Target (DUF1033 domain-containing protein, *Granulicatella balaenopterae*): MFQVKVMRGYSEPWWFFEDWQEDVINSQSYQGLATAKIAFNQLKEEYKVQFDHMKAKNNYCIAFWNDNDIEFCEECDDDVQIFTGILIVDQNNQLVIEKEVGEKSVKES
Starting binder (a nanobody): QVQLVESGGGLVQAGGSLRLSCAASGFTDYDYMMAWYRQAPGKEREWVAAIILEYGAKKYADSVKGRFTISRDNAKNTVYLQMNSLKPEDTAVYYCYVMKDGEYWGQGTQVTVSA

In silico complex, binder last:
Amino acid sequence: MFQVKVMRGYSEPWWFFEDWQEDVINSQSYQGLATAKIAFNQLKEEYKVQFDHMKAKNNYCIAFWNDNDIEFCEECDDDVQIFTGILIVDQNNQLVIEKEVGEKSVKES
Amino acid sequence: QVQLVESGGGLVQAGGSLRLSCAASGFTDYDYMMAWYRQAPGKEREWVAAIILEYGAKKYADSVKGRFTISRDNAKNTVYLQMNSLKPEDTAVYYCYVMKDGEYWGQGTQVTVSA
């Protein structure tokens, strides 16, 4: 069981602050990783059109933002950038990390 | 090699203040998170506050909001925890933590708050 999650908050999705799930605005479940990857990639292509900037930590953890999406953060005592993140997690809410570059050097059989 | 050096712990009366410091070395950029955790005797370690060094986004556990302030000095690769209005329940070993490509932990500094 895998989930494709959308997050919105004051940081990229890969930091996993203790309360990170409070930033989740959408979550869809998939039986297999292959179908989760397809859904993630469709969302990634949609968001690439929607947002000016993109940064990836790995294949399945990506942050998107627009420069003008700024909000005052009382805890920070400053204005902060709003990020929209997308990620795939497993049933234990652990980030799926794809090792395709390393897996390309390790044959599938 | 990564090193985390904590300082500033001690004994203080309830209502008092302490400032903890954590100096990090061995990093080549500011693309990492520093945090404070604490562990009271017989209890599980709990998160207290975190800050992203590059741009300063911060978060606090509910139990310390309004009393504790996390801050950074990037020139020194140092993070501070200003602890005000301390309560006996804040008594714990406080650990500095870094998340970058892996996890790094300091050795801890004792904070004791007496009634």

The binding effects described here, like the structures behind them, are computed predictions; none has been measured. Residues are numbered sequentially along each chain shown, not by an antibody scheme.

The modelled site on the target centres on a loop carrying Glu12, Trp15, Phe17 and Glu18. Strand residues Lys55 and Phe83 and helix residues Glu75 and Cys76 lie around it, with Asp19 and Asp23 also within reach. The surface therefore mixes exposed aromatic rings with many acids and a few lysines.

The starting binder meets the rings with Met33, Ala50, Ile52 and Met99, and Trp47 sits against Glu18. Tyr55 hydrogen-bonds to Glu12 and also touches Phe83. Among the charged pairs, binder Asp31 faces target Lys55, Lys59 faces Asp19 and Asp23, and Lys65 faces Glu75. Lys58 rests on Cys76, and Tyr60 on Glu75. Each trial below alters the parent sequence, the best design so far.

## Trial 1: Y55N + K59Y

Entry: Y55N + K59Y, binder against the target: a large predicted regression from the parent sequence. Both swaps are in CDR2. Tyr55 gives a hydrogen bond to Glu12 and ring contact with Phe83, while Lys59 pairs with Asp19 and Asp23. The model cannot place the variant reliably, so its new contacts are unknown. A likely factor is the loss of a positive charge facing two acids, though the swaps are not separated. The parent sequence stays.

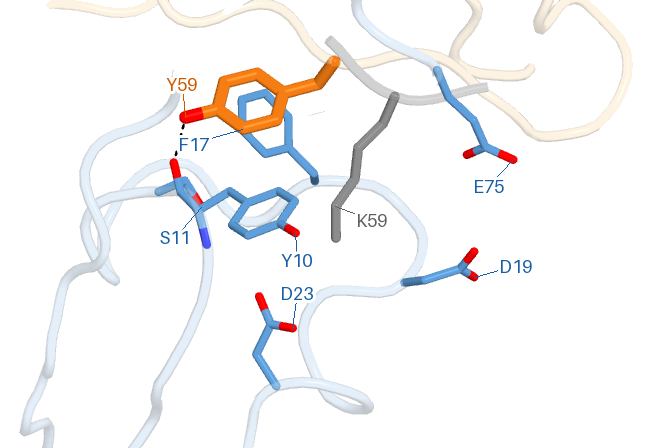
Close-up of K59Y near target residues Phe17, Asp19 and Asp23, with the old side chain gray, the new one orange and the target's residues blue. Each close-up shows one of several predicted models, with close polar atoms joined by dashes; the text counts only contacts that most of the models share.

## Trial 2: D31E + G56L

Quick pass on D31E + G56L: the pair is predicted to hurt binding. Asp31, in CDR1, forms a salt bridge with target Lys55; Gly56, in CDR2, only grazes Cys76. Glutamate keeps the negative charge but is longer, and leucine adds bulk where there was no side chain. Either change could disturb the fit, but the variant has no dependable pose to show which matters. The parent sequence stays.

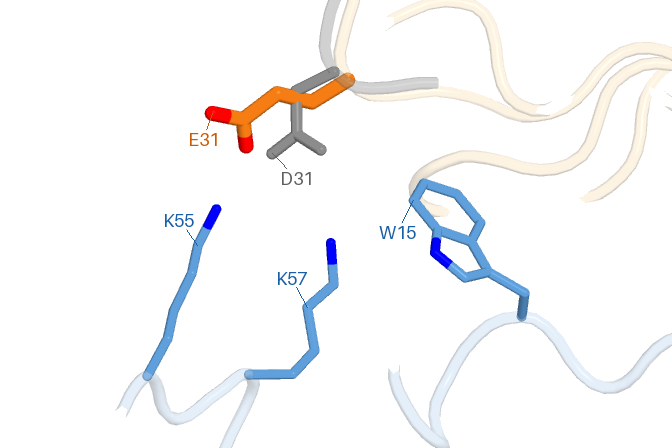
Close-up of D31E beside target residues Trp15, Lys55 and Lys57.

## Trial 3: Y32D + M33R + G56F

Carrying Y32D + M33R + G56F, the complex with the target is predicted to be far less stable than with the parent sequence. Met33 lies against Trp15 and Phe17, Tyr32 makes slight contact with Trp15, and Gly56 sits near Cys76. Two swaps put charge beside aromatic rings, and the third adds a large ring. Losing greasy contact at Met33 is a plausible cause, but the modelled placement is too uncertain to confirm it. The parent sequence stays.

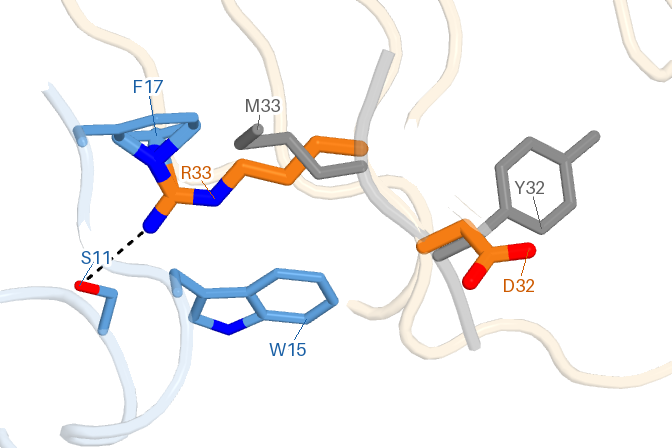
Close-up of M33R and Y32D by target residues Ser11, Trp15 and Phe17.

## Trial 4: Y32W + K58M

Relative to the parent sequence, Y32W + K58M makes the predicted interaction with the target weaker. Tyr32 has only a light touch on Trp15, whereas Lys58 in CDR2 rests on Cys76, close to Glu75. Methionine can still offer a greasy surface but drops the positive charge, which may matter beside an acid. No trustworthy arrangement emerges for the variant, and the two swaps remain entangled. The parent sequence stays.

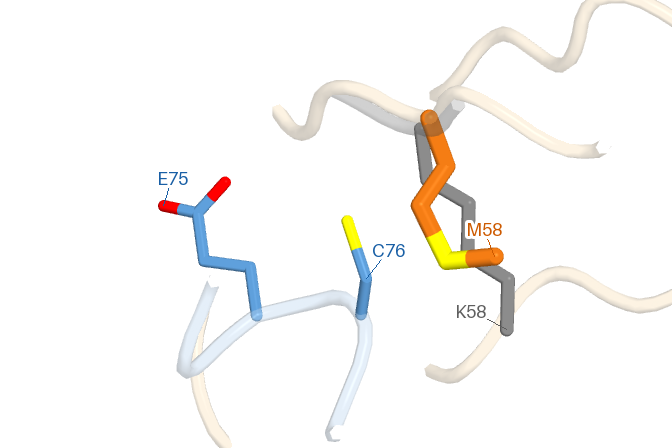
Close-up of K58M near target residues Glu75 and Cys76.

## Trial 5: I52A + Y55L

Entry: I52A + Y55L, binder against the target: a predicted regression from the parent sequence. Ile52 covers Trp15 and Phe17; the smaller Ala52 reaches only Trp15. Leu55 cannot make the side-chain hydrogen bond Tyr55 makes to Glu12, and instead meets Trp65 and Phe83. The whole pose shifts. Binder Glu54 gains a salt bridge with Lys55 and Lys58 one with Asp78, while Lys59 loses Asp23. The new charged pairs apparently do not make up for the poorer fit. The parent sequence stays.

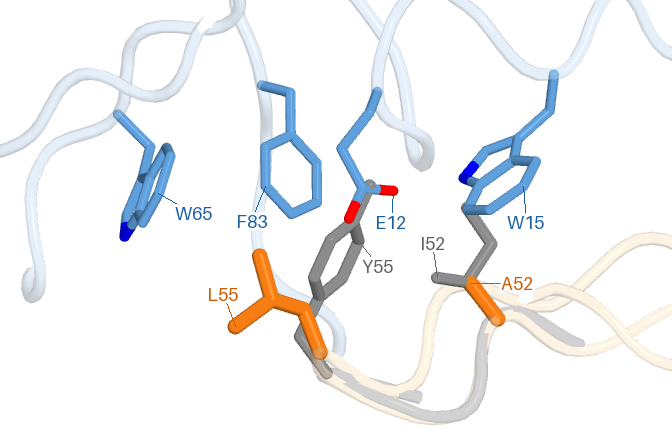
Close-up of Y55L and I52A, the old binder laid onto the new pose, with target residues Glu12, Trp15, Trp65 and Phe83.

## Trial 6: M33W + K59N

Quick pass on M33W + K59N: the pair is predicted to hurt binding badly. Met33 already fills space against Trp15 and Phe17, and Lys59 pairs with Asp19 and Asp23. Tryptophan is aromatic but much bulkier, and asparagine is polar without a charge. Crowding at 33, lost charge at 59, or both could be responsible; the model gives no firm pose from which to decide. The parent sequence stays.

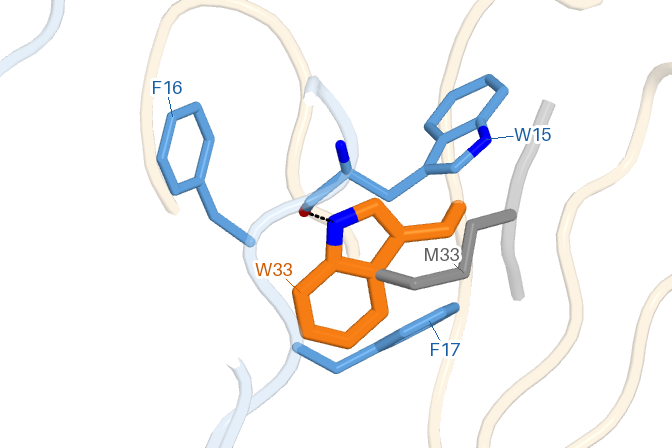
Close-up of M33W against target residues Trp15, Phe16 and Phe17.

## Trial 7: A57G + M99E + G102D

Carrying A57G + M99E + G102D, the complex with the target is predicted to be far less stable than with the parent sequence. Ala57 lightly touches Tyr10 and Cys76, Met99 in CDR3 lies on Trp15, and Gly102 has no steady contact. Glutamate replaces a greasy side chain with a negative charge on a target rich in acids, a reasonable suspect. The variant's position is not resolved with confidence, and the three swaps are not tested apart. The parent sequence stays.

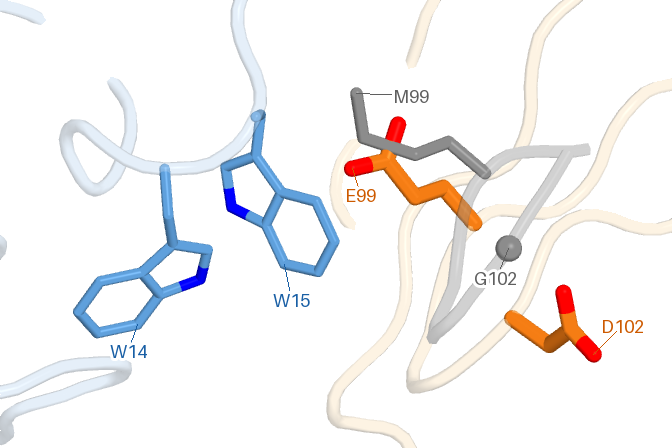
Close-up of M99E and G102D near target residues Trp14 and Trp15.

## Trial 8: M33W + A50W + K59F

Relative to the parent sequence, M33W + A50W + K59F makes the predicted interaction with the target weaker. Met33 and Ala50 both meet Phe17, and Lys59 faces Asp19 and Asp23. The swaps bring in three large aromatic side chains and remove one positive charge. Aromatic character alone evidently does not secure a fit here, and crowding is a fair guess. No clear binding pose is available to test it. The parent sequence stays.

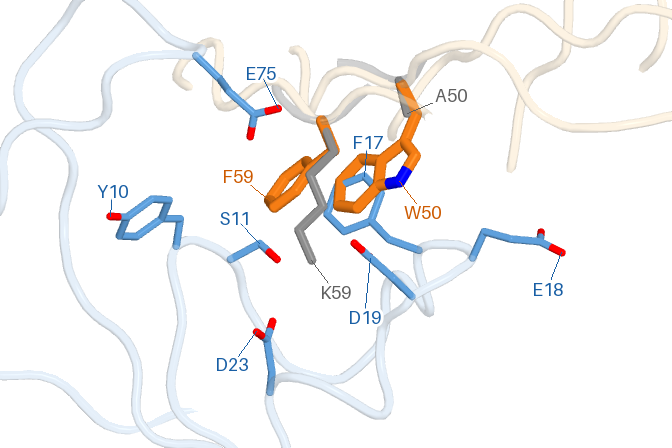
Close-up of K59F and A50W, the variant laid onto the earlier design's pose, with target residues Phe17, Glu18, Asp19 and Asp23.

## Trial 9: A50V + Y55H

Entry: A50V + Y55H, binder against the target: a predicted improvement on the parent sequence. Val50 stays against Phe17 with a slightly larger greasy side chain. His55 keeps the hydrogen bond to Glu12 and the contact with Phe83. Binder Ala35, Tyr37 and Trp47 now also meet Phe17, while Ile52 and Lys59 leave it and Lys59 loses Asp23. Closer packing around Phe17 may explain the gain, but credit cannot be divided between the swaps. Both are carried forward.

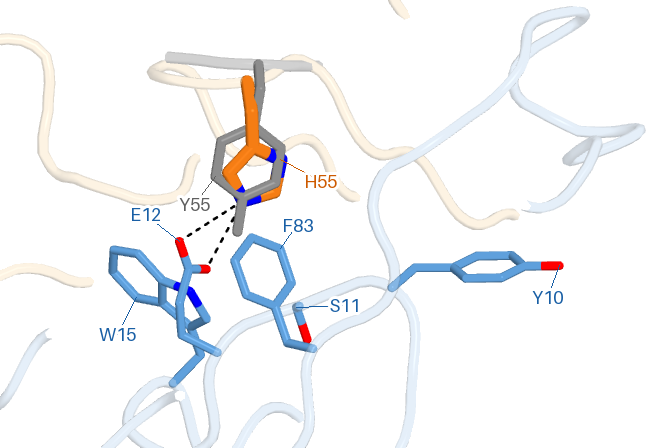
Close-up of Y55H near target residues Glu12, Trp15 and Phe83.

## Trial 10: I52T + K59R

Quick pass on I52T + K59R: the pair is predicted to hurt binding badly. In the new parent sequence, Ile52 covers Ser11 and Trp15, and Lys59 merely brushes Glu22 and Glu75. Thr52 keeps only Trp15. Arg59 gains salt bridges with Asp19 and Asp23 and contact with Phe17, yet the pose shifts, and Ala35 and Tyr37 lose Phe17. Thr52 is smaller and more polar than isoleucine, which may weaken the greasy core. The parent sequence stays.

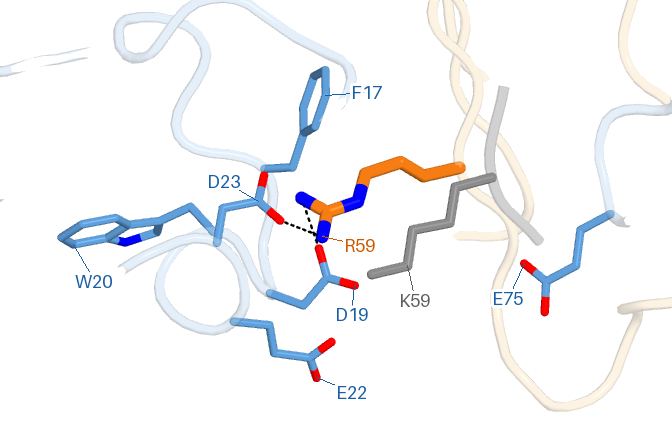
Close-up of K59R near target residues Phe17, Asp19, Asp23 and Glu75.

## Trial 11: A57S + M99K

Carrying A57S + M99K, the complex with the target is predicted to be more stable than with the parent sequence. Ala57 and Met99 rest on Tyr10 and Trp15. Ser57 and Lys99 keep those contacts, and each side chain adds a hydrogen bond to the backbone of the same target residue. Polar bonds gained without losing contact offer a simple explanation, though the swaps' shares are unknown. Both are carried forward.

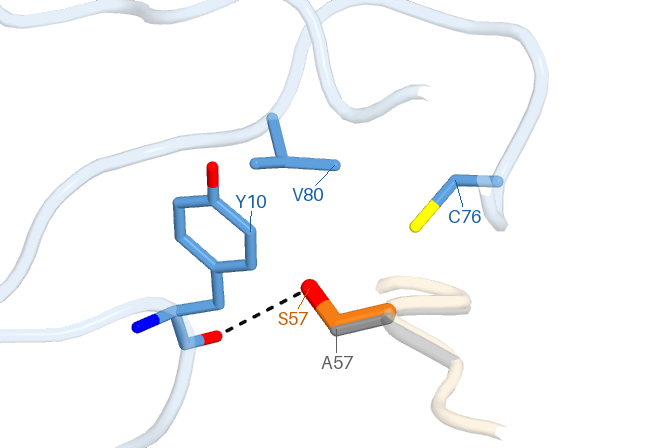
Close-up of A57S near target residues Tyr10, Cys76 and Val80.

## Trial 12: V50I + Y97L

Relative to the parent sequence, V50I + Y97L makes the predicted interaction with the target weaker. Ile50 still meets Phe17, as Val50 does. Tyr97, in CDR3, grazes Phe17, and Leu97 loses even that. Lys59 gains contact with Asp19. The lost aromatic touch may contribute, but the contact changes are small and do not settle the matter. The parent sequence stays.

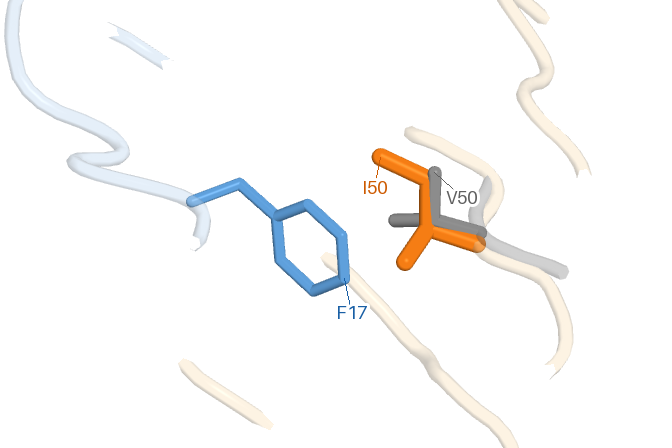
Close-up of V50I against target residue Phe17.

## Trial 13: L53F + H55Y

Entry: L53F + H55Y, binder against the target: no predicted change from the parent sequence. Residue 53 has no steady target contact as either leucine or phenylalanine. Tyr55 keeps the hydrogen bond to Glu12 and the Phe83 contact, and it also lies against Glu12. Lys58 gains contact with Glu75, but Glu54 loses its salt bridge with Lys55. Both tyrosine and histidine can serve the same polar and aromatic role, which fits the level result. The parent sequence stays.

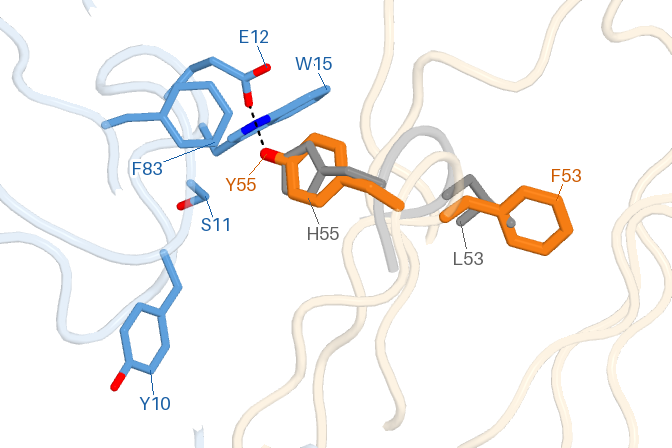
Close-up of H55Y and L53F near target residues Glu12, Trp15 and Phe83.

## Trial 14: E54K + Y97R

Quick pass on E54K + Y97R: the pair is predicted to hurt binding. Glu54 forms a salt bridge with target Lys55; Lys54 sets like charges close together. Arg97 gives up the light touch on Phe17 for a salt bridge with Glu18. His55 gains Ser11 and Lys59 gains Asp19, while Lys65 loses Glu75. Repulsion at Lys55 is a likely contributor, but the swaps are not separated. The parent sequence stays.

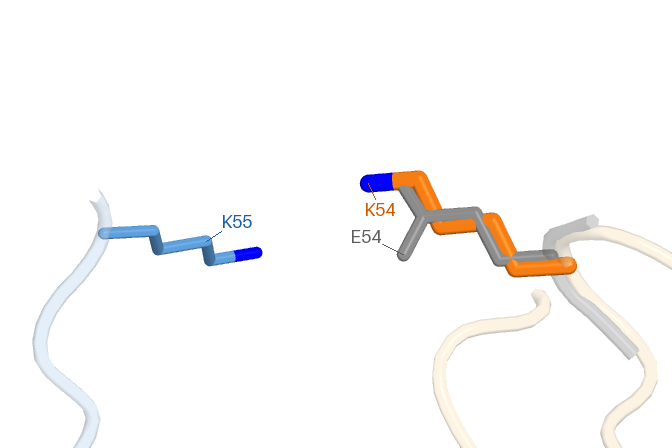
Close-up of E54K facing target residue Lys55.

## Trial 15: Y32H + S57G + K99E

Carrying Y32H + S57G + K99E, the complex with the target is predicted to be far less stable than with the parent sequence. His32 keeps a light touch on Trp15. Gly57 has no side chain to bond to the Tyr10 backbone, and Glu99 loses both the bond and the contact at Trp15. Ala35, Tyr37 and Trp47 also leave Phe17. Ile52 gains Phe17, and Lys58 and Lys59 gain salt bridges with Asp78 and Asp23. The lost anchors plausibly outweigh these gains. The parent sequence stays.

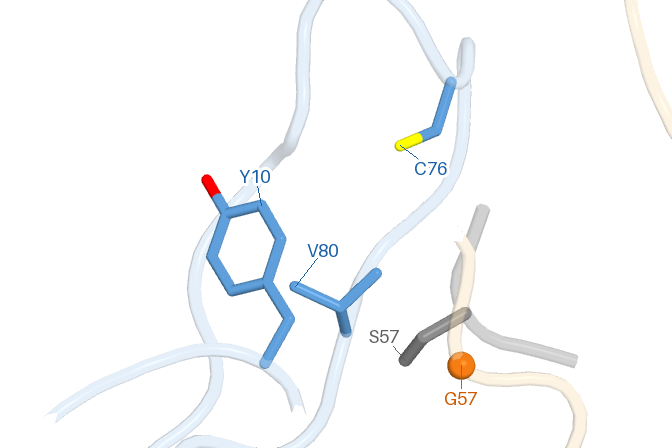
Close-up of S57G near target residues Tyr10, Cys76 and Val80.

## Trial 16: Y32R + M34V + L53V

Relative to the parent sequence, Y32R + M34V + L53V makes the predicted interaction with the target stronger. Arg32 touches Trp15 as lightly as Tyr32 does, and residues 34 and 53 have no steady target contact before or after. Two salt bridges disappear: Glu54 with Lys55, and Lys65 with Glu75. The listed contacts do not explain the gain, and no single swap can be credited. All three are carried forward.

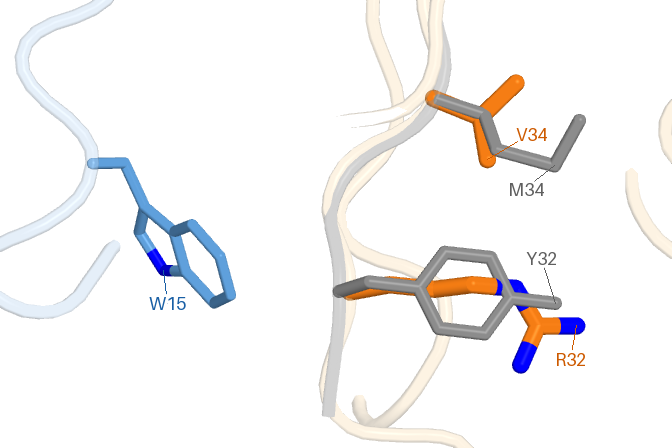
Close-up of Y32R and M34V near target residue Trp15.

## Trial 17: E54S + G102S

Entry: E54S + G102S, binder against the target: a predicted regression from the parent sequence. Glu54 now sits near target Glu12, a like-charge pairing that Ser54 removes. Residue 102 has no steady contact either way, and Lys65 regains its salt bridge with Glu75. These changes look favorable on paper, so the contacts do not account for the result. The parent sequence stays.

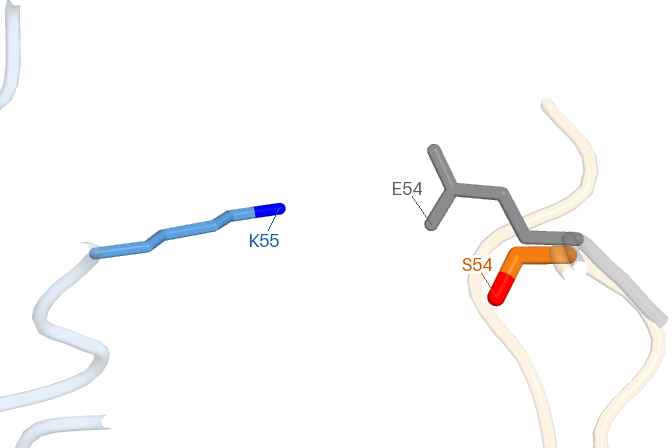
Close-up of E54S near target residue Lys55.

## Final design

The best design overall is the product of trial 16, carrying Y32R, M34V, A50V, L53V, Y55H, A57S and M99K. It is predicted to bind far better than the starting binder, and its modelled interface is confident.

Final binder: QVQLVESGGGLVQAGGSLRLSCAASGFTDYDRMVAWYRQAPGKEREWVAVIIVEHGSKKYADSVKGRFTISRDNAKNTVYLQMNSLKPEDTAVYYCYVKKDGEYWGQGTQVTVSA

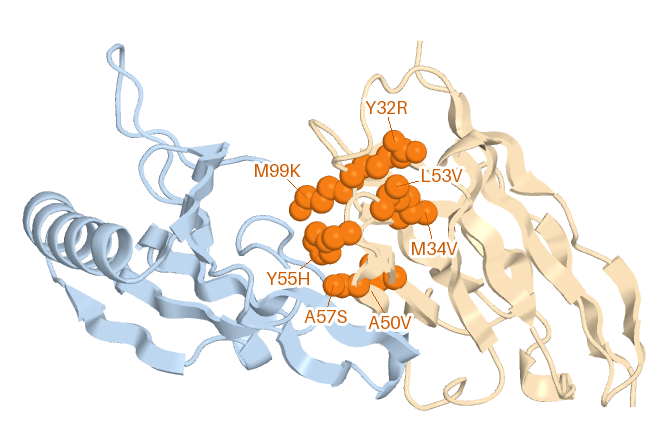
The whole final complex, target pale blue and binder pale orange, with the side chains that differ from the start as orange spheres.

## What this target wants from a binder

The predictions favor a compact greasy core over Trp15 and Phe17. Met33, Val50 and Ile52 fill it, with Ala35, Tyr37 and Trp47 completing the contact with Phe17. Tryptophan at 33 or 50, arginine at 33, and alanine or threonine at 52 appear only in losing combinations. Isoleucine at 50 also loses, but alongside Y97L, so its own effect is open.

Around that core, polar groups need to match their partners. Position 55 favors a ring that can hydrogen-bond to Glu12: histidine and tyrosine both serve, while asparagine and leucine appear in losing pairs. Serine at 57 and lysine at 99 bond to the backbone of Tyr10 and Trp15. Glycine at 57 and glutamate at 99 fare badly, though always together.

Charge needs care. Asp31 suits Lys55 and Lys57, and its one tested replacement, glutamate, loses alongside G56L. Lysine is the safest choice at 59, since every replacement tried there falls in a losing combination, even arginine with its new salt bridges. Glutamate at 54 is also best kept, although its contacts do not show why.

The broader lesson is to avoid bulk that crowds the core and negative charge at position 99, and not to judge a swap by its count of salt bridges. Arg32, Val34 and Val53 belong to the best predicted design, but their separate contributions remain unknown.